Designing a minibinder against MazF, step by step

The target is the mRNA interferase MazF from Pseudonocardiaceae.

Target sequence: MSPLRGEIWDTNRPHLTQVLVVSGGMYNALPDVPQVLVVPVVQDDFPGGWSVAVGEGSFAVVDRISPFRKAWLTKQKRRVDTGALTDVNNALFKILATE

Starting binder sequence: SAEELLRELRDLAEEVMRIIRADPRSLSPDEAESLHRKLGALETAYALEAPEEPDENGERIHEAVQEAKRQLRRVYRAAARREQ

All structures and binding effects here are computed predictions, so experiments might show something different.

Step 1 is L48Q+A50G, and it comes out ahead of the starting design in the prediction. On binder helix 2, L48 rests against target W72. Glutamine keeps that contact and adds a hydrogen bond to the backbone of target P67, which leucine's hydrocarbon side chain cannot do. In the following binder loop, G50 gives up alanine's contact with target P14 but retains the backbone hydrogen bond to target R13. The new polar contact is a plausible source of the gain, although the substitutions are not tested separately. This design becomes the parent, meaning the best so far and the basis for further changes.

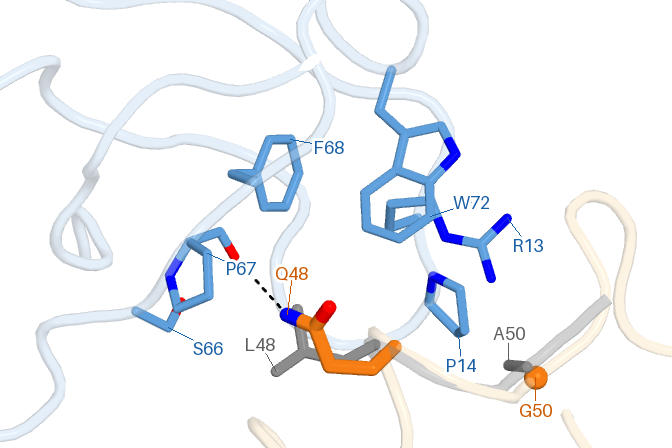
L48Q+A50G, with old side chains in gray, new ones in orange, and target residues including R13, P14, P67 and W72 in blue. Here and below, any dashes link polar atoms that lie close in one sampled model; the text counts only contacts that most of the models share.

Step 2, H36F+H62T+Y76M, is strongly disfavored by the calculation. Binder H36 lies against target F46, whereas phenylalanine there only grazes target D45. On binder helix 3, M76 still reaches target F46 but loses tyrosine's contact with target P47. Binder T62 stays against target H15 and even adds a hydrogen bond, so poorer coverage of the target's F46 loop looks like the likelier cause. The parent stays.

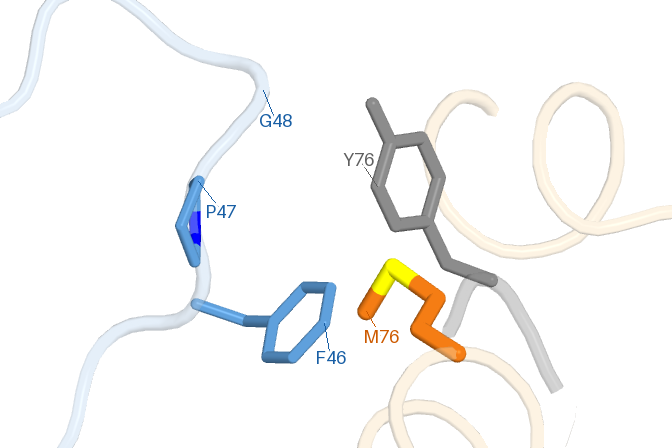
Y76M beside target F46, P47 and G48.

Step 3 tries E33Y+Q48L, which is expected to reduce affinity greatly. On binder helix 2, Y33 keeps the contact with target F46 and hydrogen bonds to the backbone of target G48. Binder L48 settles against target F68, giving up glutamine's interactions with target P67 and W72. Some contacts appear elsewhere, but binder E43 loses its hold on target H15 and R64. That suggests a shift across the interface, which cannot be assigned to either substitution alone. Neither is kept.

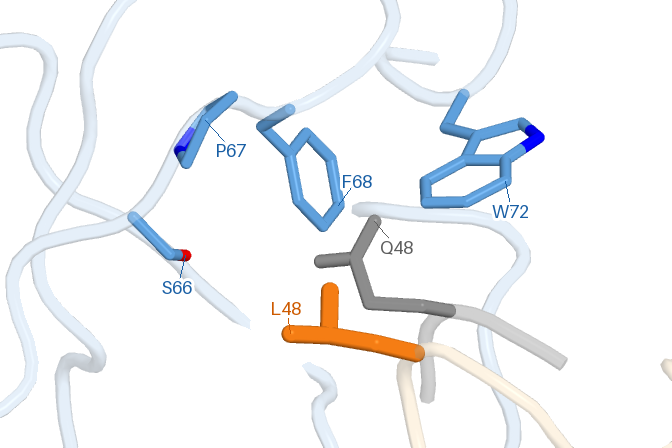
Q48L with target S66, P67, F68 and W72.

In step 4, E43D+T44I+A47P comes out far behind in the prediction and is dropped. The variant cannot be placed reliably on the target, so only the parent's contacts offer clues. There, binder E43 links target H15 and R64, binder T44 hydrogen bonds to the same arginine, and binder A47 sits against target L16 while its backbone bonds to target R13. Aspartate has less reach, isoleucine lacks a hydroxyl, and proline tends to distort a helix. Any of these could upset this stretch of helix 2.

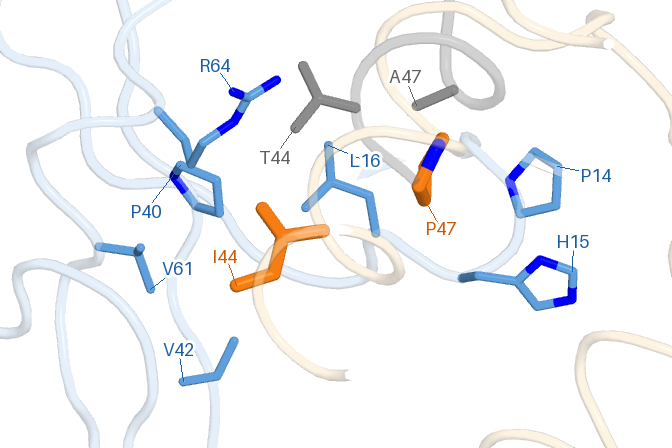
A47P and T44I near target P14, H15, L16 and R64.

Step 5 is H36Y, and predicted affinity is essentially unchanged. Tyrosine lies against target F46 as histidine does, so either ring seems able to supply the flat surface that suits a phenylalanine neighbor. The parent keeps H36.

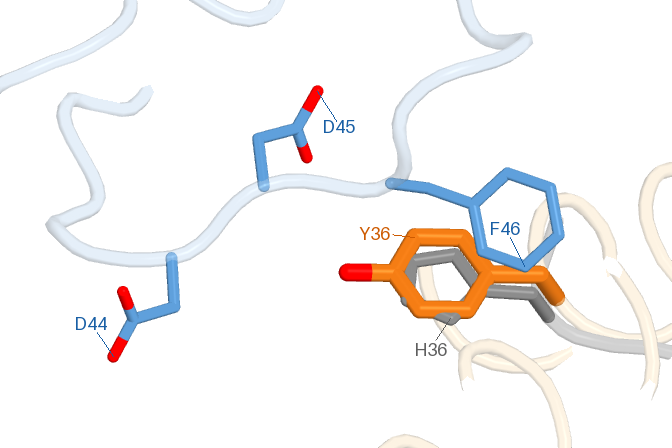
H36Y next to target D44, D45 and F46.

Step 6, Y76I, is heavily disfavored by the calculation. Isoleucine still touches target F46 and P47, and the only contact lost is between binder E33 and target G48, which hardly explains so large an effect. Perhaps a short, branched side chain covers this loop less well than a broad ring. Binder Y76 stays.

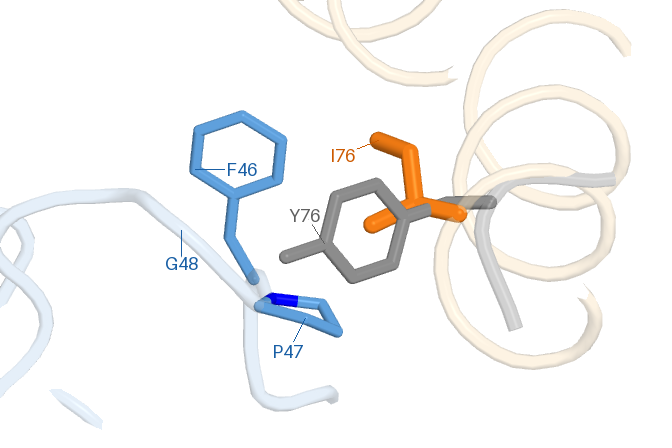
Y76I alongside target F46, P47 and G48.

Step 7 combines Q48L+E52D and is computed to be very unfavorable. Binder L48 cannot make the hydrogen bond to target P67 and only skims target W72 and its surroundings. In the binder loop, D52 trades glutamate's hydrogen bond and packing with target N12 for a salt bridge to target R13. The bridge from binder E43 to target R64 also disappears. With step 3, this casts suspicion on leucine at binder position 48, though neither step isolates it. The parent is unchanged.

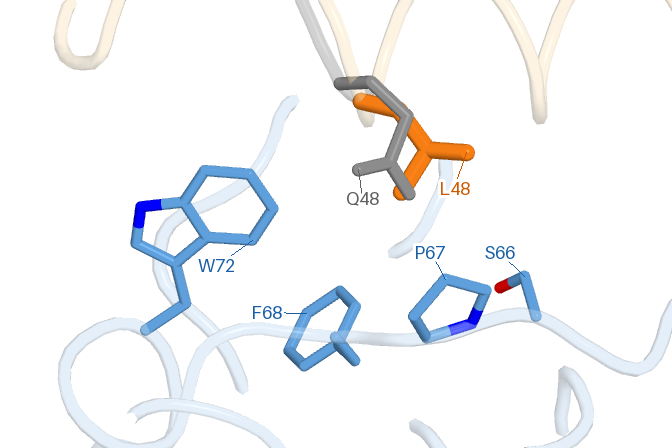
Q48L among target S66, P67, F68 and W72.

Step 8 makes the substitution G40A, which is expected to reduce affinity. This helix 2 position keeps its backbone hydrogen bond to target R64, but binder E43 loses its salt bridge to that arginine. Glycine may leave room for the arginine to lie close along the helix, where even a methyl group could nudge it aside. Glycine is retained.

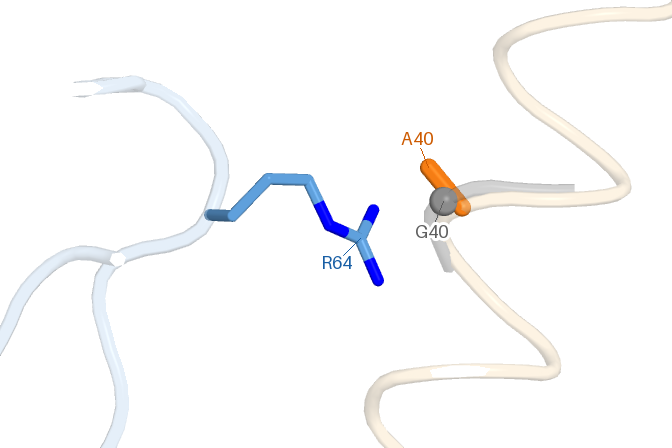
G40A beside target R64.

Step 9, E33D+T44N+I61V, is favored by the calculation. Where binder T44 simply hydrogen bonds to target R64, asparagine bonds to both its side chain and its backbone and also rests against it. An amide suits that role because it can donate and accept hydrogen bonds through separate atoms. The shorter binder D33 keeps target G48 but lets go of target F46, and binder position 61 has no lasting target contact before or after. Elsewhere, binder L72 meets target F46, and binder R73 loses its salt bridge to target D44. The contacts point toward T44N without proving it responsible. All three substitutions enter the new parent.

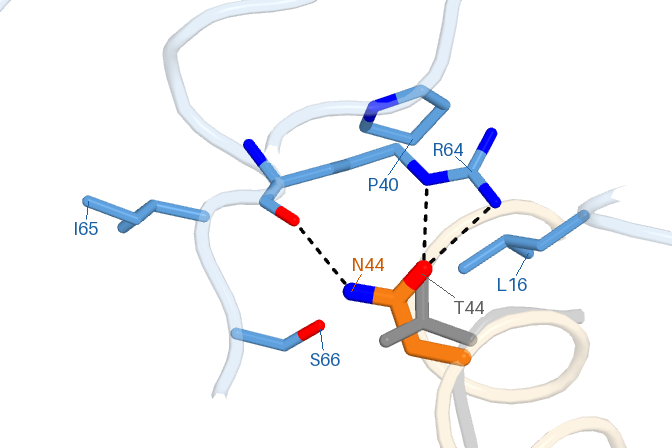
T44N with target L16, P40, R64, I65 and S66.

With A32F+Y46M+L72I, step 10 falls far behind the new parent in the prediction. Binder Y46, on helix 2, spans target P14 and H15, while methionine holds only the histidine. Binder F32 finds no stable contact where alanine brushed target F46, and binder I72 touches that phenylalanine as leucine did. Nearby contacts reshuffle, with binder V65 leaving target H15. Aromatic rings stack well on proline, so uncovering target P14 may account for part of the cost. Nothing carries forward.

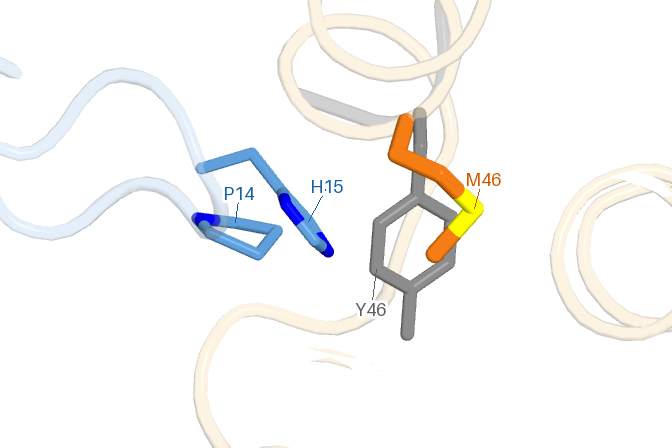
Y46M next to target P14 and H15.

Step 11 is Y46M+P51W+R77N, computed to be unfavorable. Binder M46 again misses target P14. Tryptophan at binder loop position 51, for all its size, only brushes that residue, as proline did, and binder N77 picks up just a glancing contact with target P47. The repeated loss supports a role for binder Y46, though the accompanying substitutions cloud the inference. The parent stands.

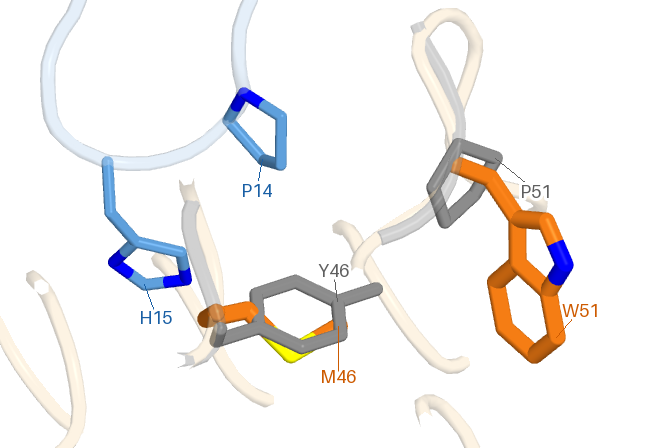
Y46M and P51W near target P14 and H15.

For step 12, Y46K+V65L+R73L, the calculation strongly disfavors the variant, and it is set aside. No dependable bound arrangement emerges. In the parent, binder Y46 and V65 both touch target H15, while binder R73 hydrogen bonds to the backbone of target D45 and leans on target F46. Removing a ring, adding bulk and deleting a hydrogen bond donor could disturb both target loops at once.

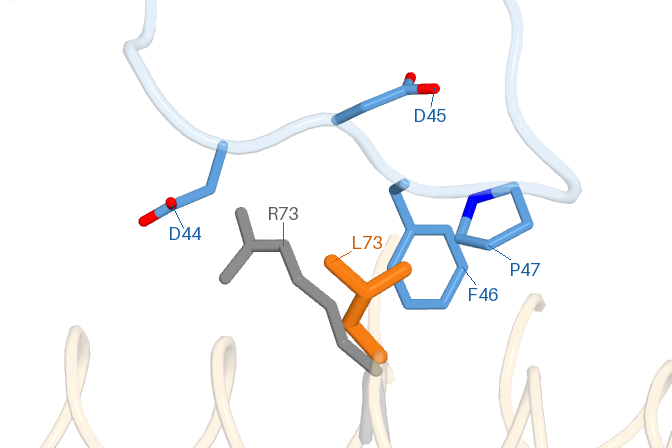
R73L overlaid on the parent's pose, with target D44, D45, F46 and P47.

Step 13 introduces N44Y+A47F+L72Y and is expected to reduce affinity sharply. Again the binder's placement is too uncertain to read new contacts. In the parent, binder N44 fits against target R64, binder A47 against target R13 and L16, and binder L72 against target F46. Large rings may overfill these sites, and tyrosine also removes the amide that bonds to target R64. The variant is discarded.

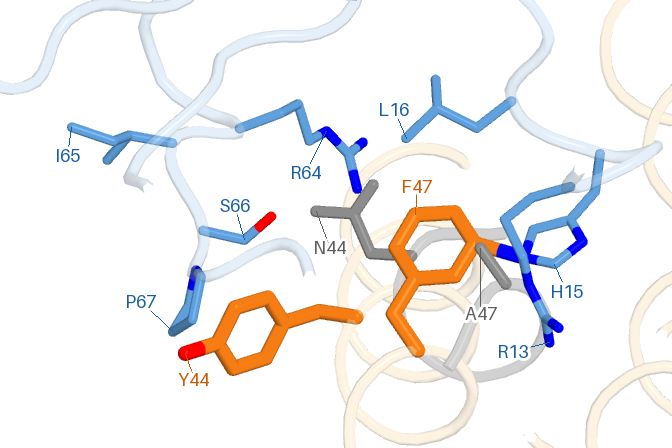
A47F and N44Y amid target residues including R13, L16, R64 and S66.

Step 14, R37E+Y46F, is computed to be highly unfavorable. On helix 2, binder R37 lightly touches target D63, so glutamate puts negative charges side by side. It also forms a salt bridge with target R64, while that arginine loses its bonds to binder G40 and E43 and its backbone bond to binder N44. The new bridge may be drawing it out of a better arrangement. Binder F46 preserves tyrosine's contacts with target P14 and H15, making the charge reversal the stronger suspect. Neither substitution is adopted.

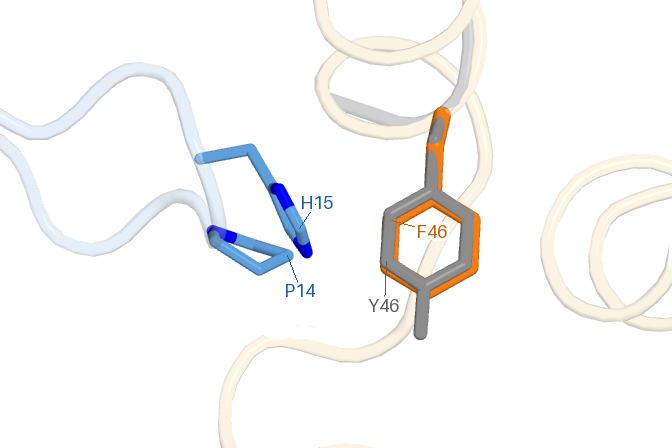
Y46F beside target P14 and H15.

In step 15, L72Y+Y76F comes out behind in the prediction. Binder Y72 still meets target F46, binder F76 still covers target F46, P47 and G48, and binder R73 regains its salt bridge to target D44. The contacts do not explain this result, and the parent remains as it is.

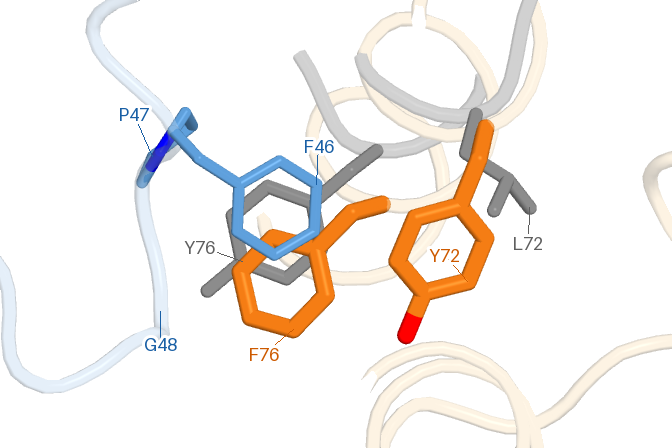
Y76F and L72Y with target F46, P47 and G48.

Step 16 tests Q48S, which the calculation disfavors. Serine loses the hydrogen bond to the backbone of target P67 and makes only faint contact with target R13 and W72. Polarity alone is apparently not enough. Leucine offers bulk and serine a polar tip, but glutamine combines reach with a donor group, and it stays.

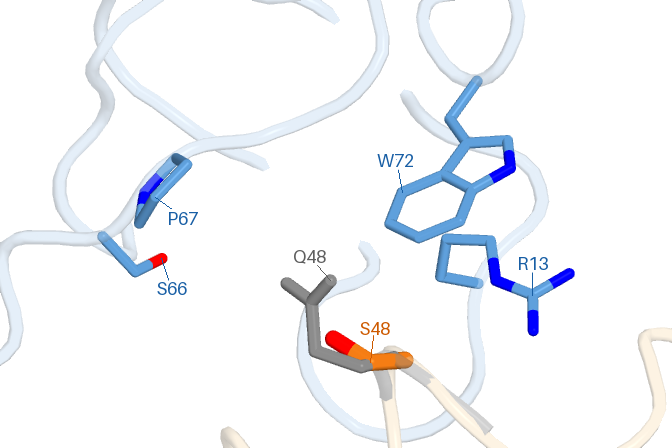
Q48S near target R13, S66, P67 and W72.

Step 17 is N44Y+L72M+R77N, and a large reduction in affinity is expected. Binder Y44 leaves target R64 to lie against target L16 and S66, hydrogen bonding to the serine. Binder R37 picks up target D63 and R64, but binder G40 and E43 lose their bonds to target R64, and binder Q48 loses its bond to target P67. Binder M72 keeps the contact with target F46, and binder N77 just grazes target P47. The tyrosine plausibly disrupts more than it adds, although it is not tested alone. The parent is kept.

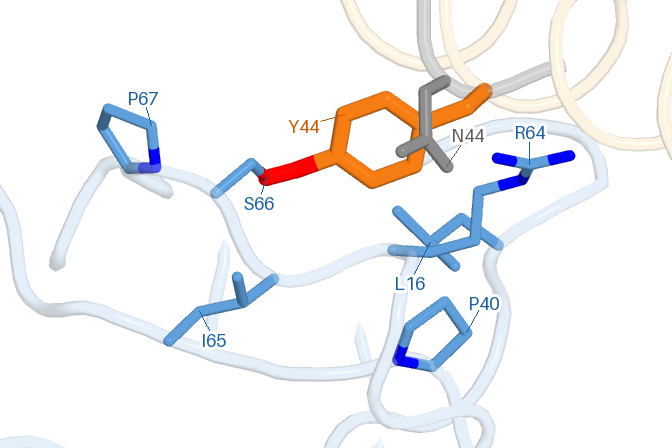
N44Y among target residues including L16, R64, S66 and P67.

Step 18, D33Y, is expected to enhance affinity. Aspartate touches only target G48, whereas tyrosine lies against target F46 and G49. Binder R37 and R73 gain salt bridges to target D63 and D44 respectively, while binder L72 slips off target F46. A broad ring probably suits this loop of phenylalanine and glycines, and removing a negative charge near acidic target residues may help too. The result also suggests that Q48L was the liability in step 3, albeit in a different parent. Binder Y33 is carried forward.

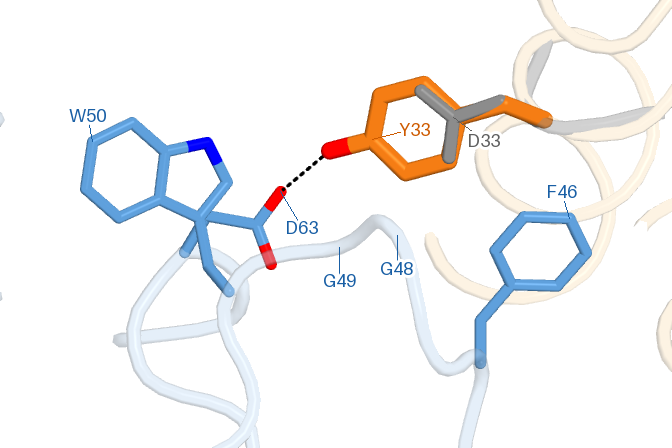
D33Y with target F46, G48, G49, W50 and D63.

The best design overall is the one from step 18. It carries E33Y+T44N+L48Q+A50G+I61V relative to the start and comes out far ahead of it in the prediction, with a confidently modelled interface.

Final binder sequence: SAEELLRELRDLAEEVMRIIRADPRSLSPDEAYSLHRKLGALENAYAQEGPEEPDENGERVHEAVQEAKRQLRRVYRAAARREQ

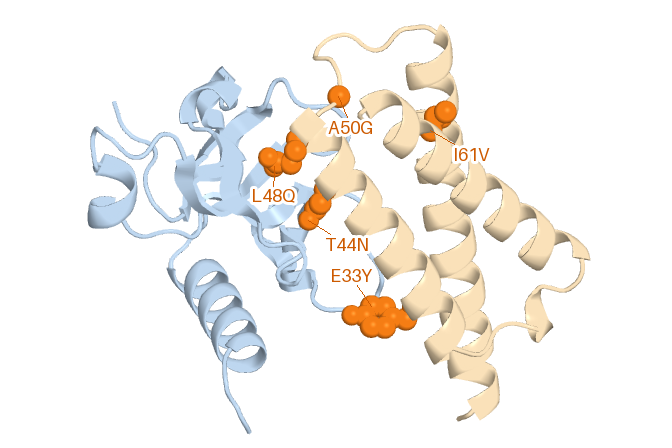
The whole final complex, with the target in pale blue, the binder in pale orange, and side chains that differ from the start as orange spheres.

For this target, the predictions favor a close polar fit around its R64. On binder helix 2, that means glycine at 40, glutamate at 43 and asparagine at 44, with arginine at 37 to pair with target D63. Further along, they favor a small residue at binder position 47, backbone bonds from binder positions 47 and 50 to target R13, and a glutamine at 48 that reaches the backbone of target P67 while resting on target W72.

On either side, the predictions favor rings against the target's loops. Binder Y46 covers target P14 and H15, while binder Y33, Y76 and either histidine or tyrosine at 36 surround target F46. The clearest things to avoid in the binder, because each is tested alone, are alanine at 40, serine at 48 and isoleucine at 76. Combined substitutions also argue, less directly, against leucine at 48, methionine at 46, an acid at 37, and bulky or helix-breaking residues at 44 and 47. Variants that gain a contact while loosening the network around target R64 consistently come out behind in the prediction.